Side-chain replacements in an antibody Fv against a THUMP domain

The target was the THUMP domain of the probable tRNA sulfurtransferase from Halobacterium salinarum.

Target sequence: GRAADAAADTFGVVSASPAVSVAPDLDAISDALAAAARAHYDGGAFAVDARRAGTHDFDSHDVNRVGGDAVWAAVEDDFQPVVDLDDPDITFFVEVRDAEAFVFLTH

Starting Fv, numbered sequentially along each chain: VH: QVQLVQSGAEVKKPGASVKVSCKGSGYNFAGSAMHWVRQAPGQRLEWIGEIIPLFNRKKYNQKFKGRVTLTVDISASTAYMELSSLRSEDTAVYYCARLGFDDRGNIWGQGTLVTVSS VL: DVVMTQSPLSLPVTPGEPASISCRSSQSLVNSKGKTYFNWYLQKPGQSPQLLIYGVSNRASGVPDRFSGSGSGTDFTLKISRVEAEDVGVYYCMQFFGGTLTFGQGTKVEIK

The two are predicted to dock like this:
């Protein structure tokens, strides 16, 4: 669908999970990242990589920080998570557009 | 080359506080958890806590509740462990380390001897 | 708290002979995805600890193949097929499941 097409266009190199479309605000994005982490995180080092197209009262650094914390919190009771922005084993991607945000992951 | 370099040995009296520093280099300091572990003479390794600099997320071993504070200075790539209300049984070598699931968890500082004596 | 119990606590060895160290946890260290949060460390005399085996059975970089780890859930074993003089030190098991980290008491391996 549209979300999967956005993920493929954005990154093009690796297979992506099915993407989730949510409201373009930090709370909705964080909830989607937490859900994605619970469903797909399997250990290893993770990173959150956000891109923003449009005008919002938060930037991609806000998403990476708040979203990364949400991923960590979602999995810490079942894993010992590791963050590595340079050499992650798994990346949670966020694309923020004017009317929606997409959350997906690749390996 | 990844390194963790700790501050030097300290001698303290009971009731005082000590603050040990750990400077990381050669890796993404902000995005990696820093752990603190101690070893009293002849005793096992004992986990004190962890801090994730990027999230300012902290977790402490309950044994040290209320006496330990973990902080970081990201611009200086330095982590700090402060232990207050020192007792003689706090005499130990204190290590900072990256601990974990794979080879990335094989980076330890050189250790800082803290001696607590009257 | 998770309790980690090593056996033996002291292990005098003759070079060239095998050695075996066991470690038991008071709780399963396996998460919902089947990962086991259990490592072995070696602390040589006068040195910081170093990772030997991670995830039960994976040798860390530079660790000789005479070291092997095995185990399940709550019972873990480190084996040295032929002990060498450089293998002396204190071996620690560690669990890091569920937000806590606990080390075993240590097993001191020394040449007799």
């Amino acid at each position: 669908g549209r979300a999967a097409d956005a993920a493929a266009d954005t990154f093009g190199v690796v297979s992506a999970s099915p993407a989730v479309s949510v409201a373009p605000d930090l709370d909705a994005i964080s909830d989607a990242l937490a859900a994605a982490a619970r469903a797909h995180y399997d250990g290893g080092a993770f990173a959150v990589d956000a891109r923003r197209a449009g005008t919002h009262d938060f930037d991609s650094h806000d998403v990476n920080r708040v979203g990364g914390d949400a991923v960590w919190a979602a999995v810490e009771d079942d894993f010992q998570p590791v963050v590595d922005l340079d050499d992650p084993d798994i990346t949670f991607f966020v694309e923020v557009r004017d009317a929606e945000a997409f959350v997906f992951l690749t390996h | 080359q990844v390194q963790l370099v700790q501050s030097g040995a300290e001698v303290k009296k009971p009731g005082a506080s000590v603050k040990v520093s750990c400077k990381g280099s050669g890796y993404n300091f902000a995005g990696s958890a820093m752990h603190w572990v101690r070893q009293a003479p002849g005793q096992r390794l004992e986990w004190i806590g962890e801090i994730i600099p990027l999230f300012n997320r902290k977790k402490y071993n309950q044994k040290f509740k209320g006496r330990v504070t973990l902080t970081v200075d990201i611009s200086a790539s330095t982590a700090y462990m402060e232990l207050s209300s020192l007792r003689s049984e706090d005499t130990a070598v204190y290590y900072c380390a990256r601990l974990g699931f794979d080879d990335r968890g094989n980076i330890w500082g050189q250790g800082t001897l803290v001696t607590v004596s009257s | 708290d998770v309790v980690m119990t090593q056996s033996p606590l002291s292990l005098p060895v003759t070079p060239g002979e095998p050695a075996s160290i066991s470690c038991r946890s008071s709780q399963s260290l396996v998460n919902s995805k089947g990962k086991t949060y259990f490592n072995w460390y070696l602390q040589k005399p006068g040195q910081s600890p170093q990772l030997l085996i991670y995830g039960v059975s994976n040798r860390a970089s530079g660790v000789p193949d005479r070291f092997s780890g095995s185990g399940s859930g709550t019972d873990f074993t480190l084996k040295i097929s032929r002990v060498e003089a450089e293998d002396v030190g204190v071996y620690y098991c560690m669990q890091f499941f569920g937000g806590t980290l606990t080390f075993g008491q240590g097993t001191k391996v020394e040449i007799k």

All structures and outcomes were computed rather than measured, with binding predicted from a model's assessment of the interface.

1. The first variant combined heavy-chain G31Y in CDR-H1 and F55H in CDR-H2. G31 had grazed target V83 and D84, while F55 had rested against target G68, D69, W72 and V83. Computed binding went down sharply. No reliable pose emerged, so contacts could not explain the loss.

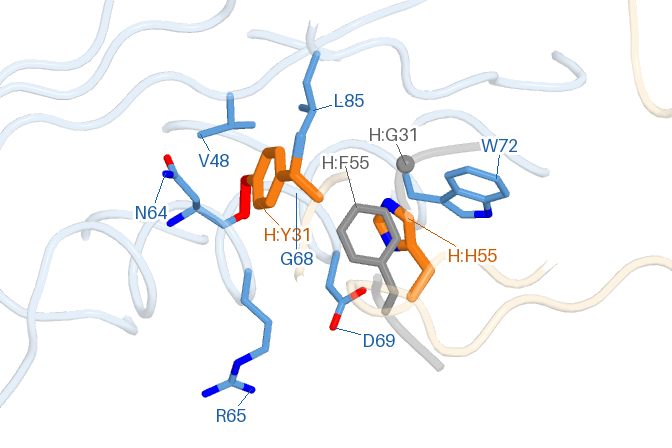
Heavy-chain F55H and G31Y with target G68, D69, W72 and L85, old side chains in gray, new ones in orange and target residues in blue. Throughout, dashed lines are the polar contacts of just the one model drawn; the description keeps to bonds found in a majority of the models.

2. The starting design next received heavy-chain S32Y, I52M and F101A. S32 had brushed target V83, I52 had lain against target W72, and F101 had lacked a steady partner. The modelled interface improved, and this became the working design. Y32 met target V82, M52 spanned W72 and V83, and A101 remained free. Broader hydrophobic coverage may have helped, although no replacement was tested alone.

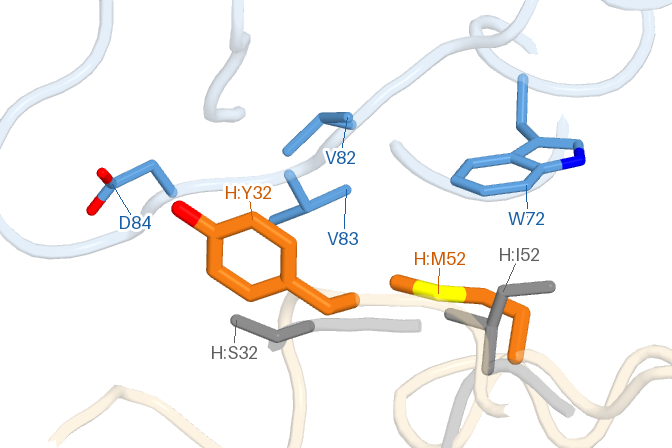
Heavy-chain I52M and S32Y with target W72, V82, V83 and D84.

3. Heavy-chain N28V and F55Q accompanied light-chain N31R. N28 had skimmed target L85 and D86, F55 had covered the W72 patch, now including target F46, and N31 had hydrogen-bonded to the backbone of target D78. The variant was a far poorer predicted binder and could not be placed reliably. Loss of the hydrophobic ring was one possible cause.

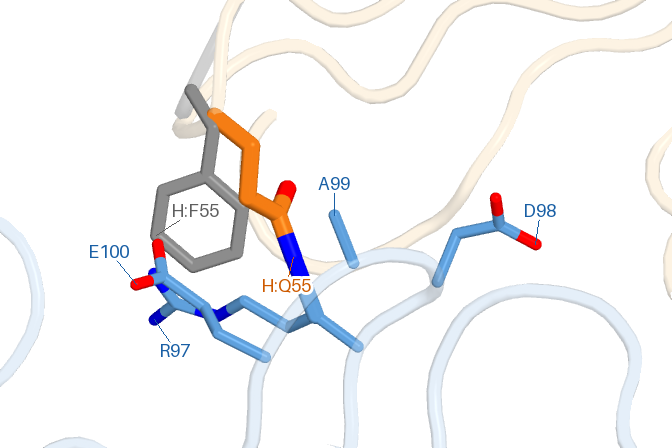
Heavy-chain F55Q, with the earlier binder superimposed, beside target R97, D98, A99 and E100.

4. Heavy-chain N28I was paired with G31Y. N28 had lightly touched target L85 and D86, and G31 had shared a backbone hydrogen bond with target V83. The variant came out slightly ahead in the prediction and became the working design. I28 found no steady partner, but Y31 lay along target V83, D84 and L85, perhaps compensating for the lost bond. Heavy-chain E50 now sat near the similarly charged target E76.

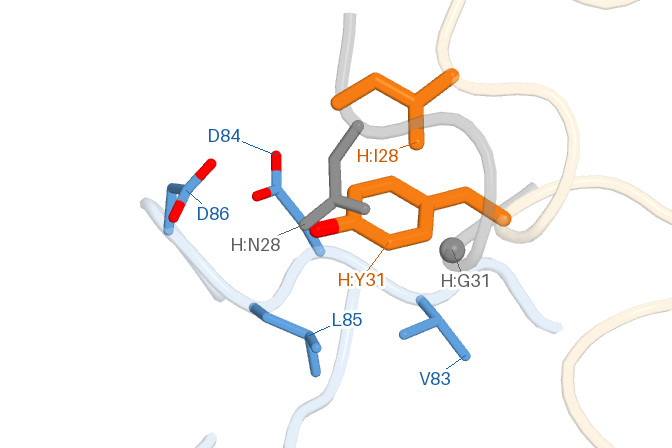
Heavy-chain G31Y and N28I with target V83 through D86.

5. Heavy-chain Y31K and M52I joined light-chain G99Y. Y31 had covered target V83 through L85, M52 had bridged target W72 and V83, and G99 had grazed target E76 and D77. The modelled interface deteriorated greatly. Without a dependable pose, the cause remained unresolved.

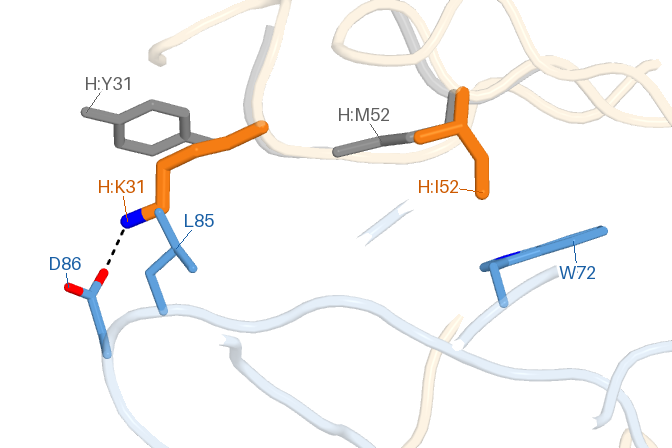
Heavy-chain Y31K and M52I, with the earlier binder superimposed, beside target W72, L85 and D86.

6. This variant carried heavy-chain A30I, Y31G and G100L with light-chain L101Y. Of the old residues, only Y31 had steadily touched the target. It was inferior by the score. G31 regained its backbone bond to target V83, L100 met target V82, and Y101 hydrogen-bonded to target Q80. However, heavy-chain L54 and F55 lost target V83 and F46, respectively, which may have offset those gains.

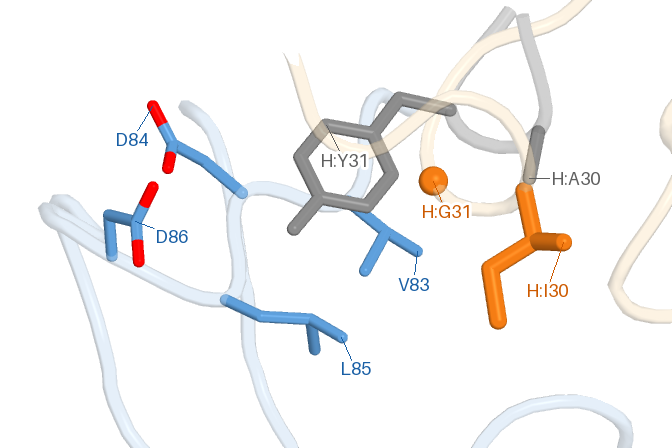
Heavy-chain Y31G and A30I with target V83 through D86.

7. Heavy-chain Y31G and M52N replaced the ring lying along target V83 through L85 and the methionine against target W72 and V83. Computed binding went down steeply, and the pose was uncertain. A short, polar asparagine plausibly suited that hydrophobic surface poorly.

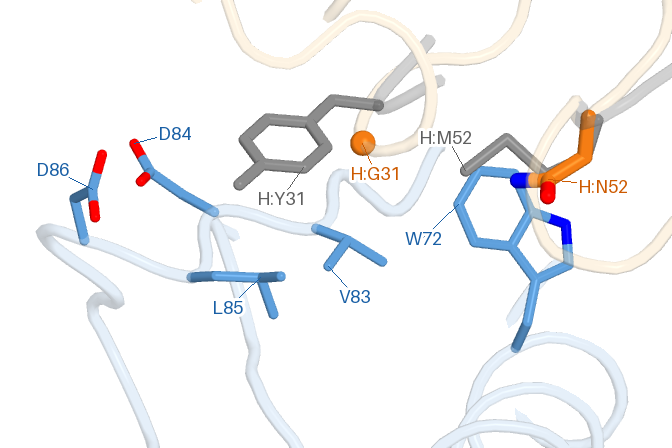
Heavy-chain Y31G and M52N with target W72 and V83 through D86.

8. Heavy-chain Y31N came with K59N. Y31 had contacted target V83 through L85, and K59 had formed salt bridges with target E76 and D77. The variant came out behind in the prediction. In a shifted pose, N31 touched L85, while N59 met target W72 and Q80 and bonded to the backbone of P81. Removing a positive charge beside the acidic helix probably contributed.

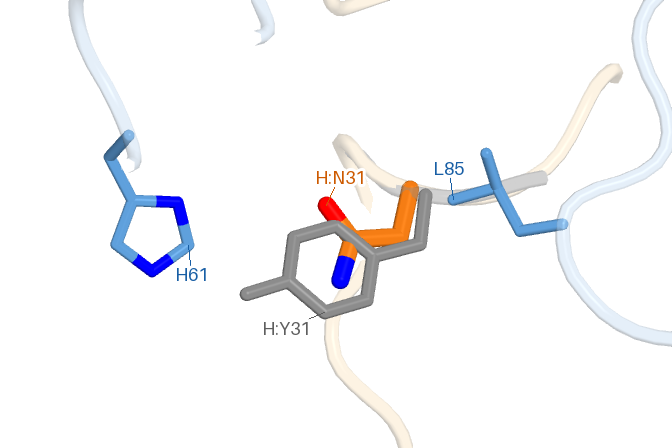
Heavy-chain Y31N, with the earlier binder superimposed, beside target H61 and L85.

9. Heavy-chain Y31G and A33G removed side chains that had rested on target V83 through L85 and on target W72, respectively. The result was a poorer predicted binder. G31 only brushed V83 and D84, and G33 had no steady partner. Heavy-chain I28 and Y32 gained contacts, apparently too little to replace the lost packing.

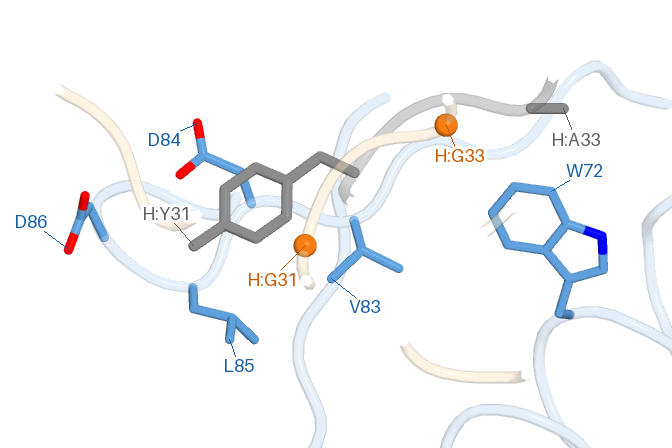
Heavy-chain Y31G and A33G with target W72 and V83 through D86.

10. Heavy-chain Y31G and A101F restored two starting residues. Y31 had lain along target V83 through L85, whereas A101 had made no lasting contact. The modelled interface deteriorated. G31 bonded to the V83 backbone and F101 remained free, while heavy-chain M52 lost target V83 and F55 lost target F46. Any effect of the bulkier F101 was presumably indirect.

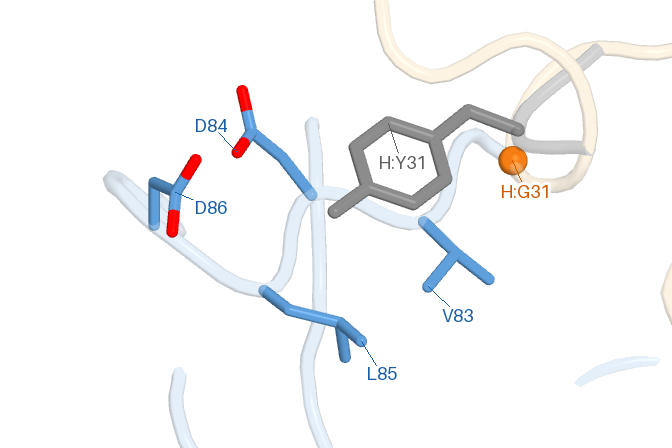
Heavy-chain Y31G with target V83 through D86.

11. Heavy-chain F55H was combined with light-chain S32N and F97K. F55 had occupied the patch around target W72, S32 had hydrogen-bonded to target D78, and F97 had leaned on that aspartate. By the score, the variant was far inferior, and it had no trustworthy pose. Every variant with histidine or glutamine at heavy-chain 55 had fared similarly, suggesting a preference for a hydrophobic ring, though other replacements were always present.

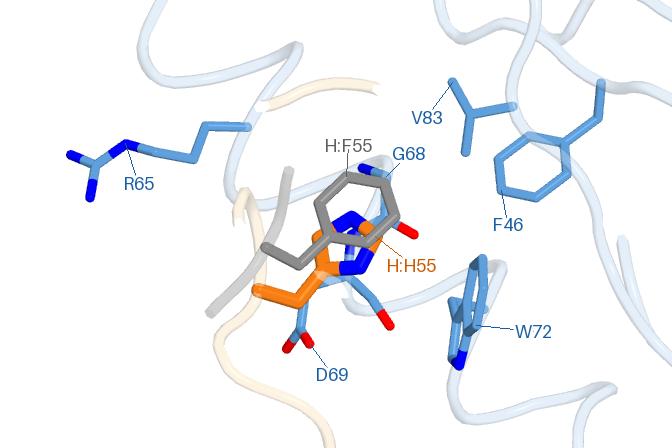
Heavy-chain F55H with target F46, G68, D69, W72 and V83.

12. Heavy-chain Y31G accompanied light-chain V30P, T36N and L101Y. Y31 had covered target V83 through L85, and the others had lacked steady contacts. Computed binding went up, making this the working design. G31 bonded to the V83 backbone and Y101 to target Q80, while P30 and N36 stayed free. Heavy-chain L99 and A101 also engaged Q80, and light-chain K35 reached target D42. Since variant 6 had also contained Y31G and L101Y, context evidently mattered, perhaps through a reshaped CDR-L1.

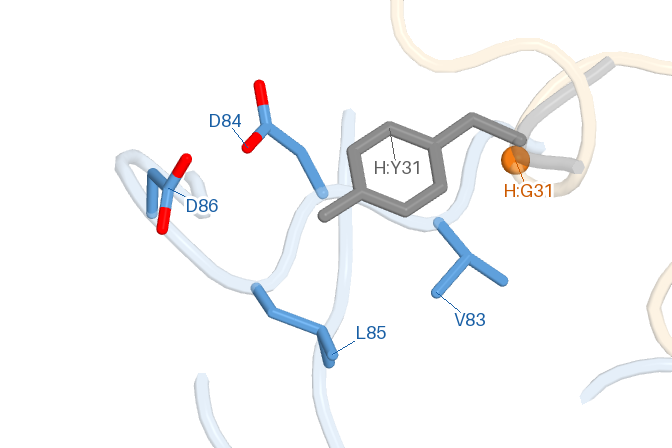
Heavy-chain Y31G beside target V83, D84, L85 and D86.

13. Heavy-chain K59H and G100Y joined light-chain N31R and G98N. K59 had bonded to target E76 and formed a salt bridge with D77, and G100 had grazed target Q80. N31 and G98 had bonded to the backbones of target D78 and D77, respectively. In the prediction, the variant came out behind. Y100 covered target Q80 through V82 and R31 paired with D78, but H59 merely touched E76 and N98 scarcely reached D77. The lost bonds to D77 may have outweighed the additions.

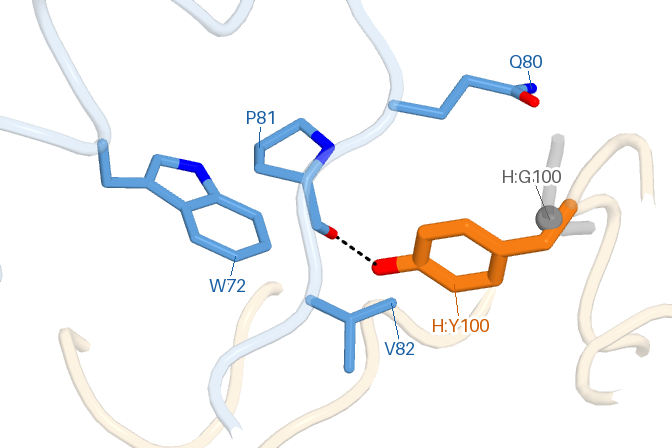
Heavy-chain G100Y with target W72, Q80, P81 and V82.

14. Heavy-chain E50R and light-chain F96R introduced two arginines. E50 had sat near target E76, and F96 had pressed against target D77, F79 and Q80. This was a much poorer predicted binder, even though R50 formed a salt bridge with E76 and R96 bonded to the target backbone. Heavy-chain A33 lost target W72 and M52 lost target V83, suggesting that the long, charged side chains disturbed the packing.

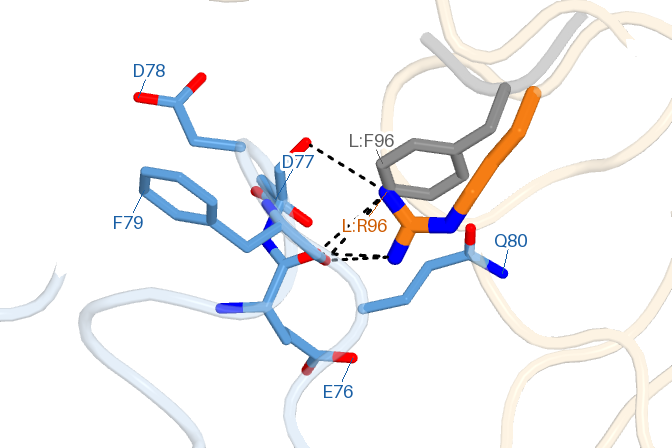
Light-chain F96R with target E76 through Q80.

15. Heavy-chain F55Y and R57I came with light-chain K33F. F55 had covered the target's W72 patch, R57 had formed salt bridges with target D69 and E76, and K33 had touched target F79. Computed binding went down. Y55 kept the patch and added target R65, I57 touched D69 and W72, and F33 met target D78 and F79. The lost salt bridges were a likely cost, as were the lost bonds from light-chain S32 to D78.

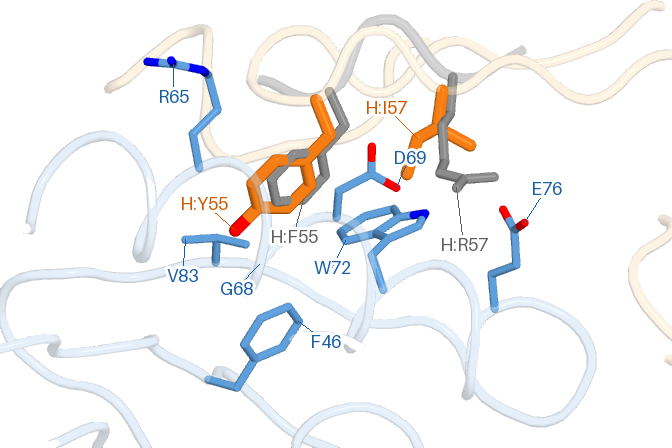
Heavy-chain F55Y and R57I with target R65, D69, W72, E76 and V83.

16. Heavy-chain G100L in CDR-H3 was paired with light-chain F38L. G100 had brushed target Q80, and F38 had lacked a steady partner. The variant was slightly superior by the score and was retained. L100 settled against target Q80 and V82, heavy-chain A101 bonded to Q80 through its backbone, and L38 stayed free. These gains perhaps just outweighed the contacts that light-chain N31 and S32 lost with target D78.

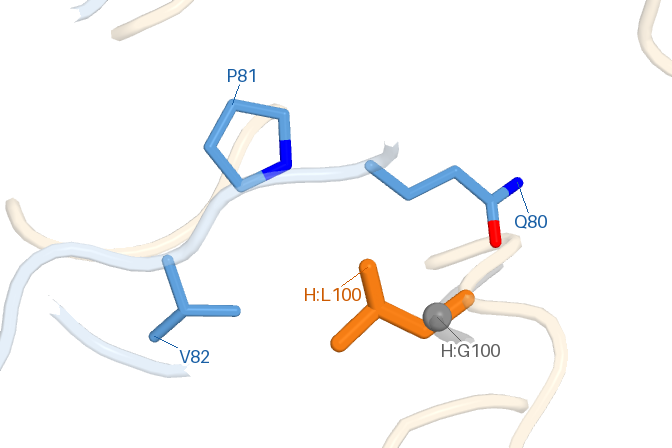
Heavy-chain G100L with target Q80, P81 and V82.

Variant 16 was the best overall and a far better predicted binder than the start. It carried heavy-chain N28I, S32Y, I52M, G100L and F101A with light-chain V30P, T36N, F38L and L101Y.

Final sequence: VH: QVQLVQSGAEVKKPGASVKVSCKGSGYIFAGYAMHWVRQAPGQRLEWIGEIMPLFNRKKYNQKFKGRVTLTVDISASTAYMELSSLRSEDTAVYYCARLLADDRGNIWGQGTLVTVSS VL: DVVMTQSPLSLPVTPGEPASISCRSSQSLPNSKGKNYLNWYLQKPGQSPQLLIYGVSNRASGVPDRFSGSGSGTDFTLKISRVEAEDVGVYYCMQFFGGTYTFGQGTKVEIK

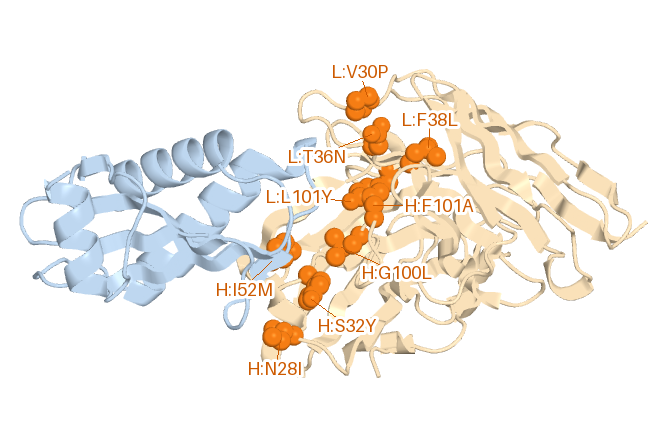
The final complex, with the target pale blue, the binder pale orange and side chains differing from the start as orange spheres.

The predictions favored hydrophobic coverage of target W72, V82 and V83, supplied by heavy-chain Y32, A33, M52, L54, F55 and L100. Around it, they favored positive charges: heavy-chain R57 and K59 facing target D69, E76 and D77, and light-chain K35 facing target D42. Light-chain aromatics Y37, F96 and Y101 met the target's F79–Q80 loop. Glycines provided backbone hydrogen bonds, from light-chain 98 and 99 to target D77 and from heavy-chain 31 to target V83, although that last position also accepted tyrosine.

Because replacements came in groups, the warnings remained inferences. The predictions argued against smaller polar residues at heavy-chain 52 and 55, against removing the charges at heavy-chain 57 and 59, and against adding salt bridges at the expense of existing packing or backbone bonds.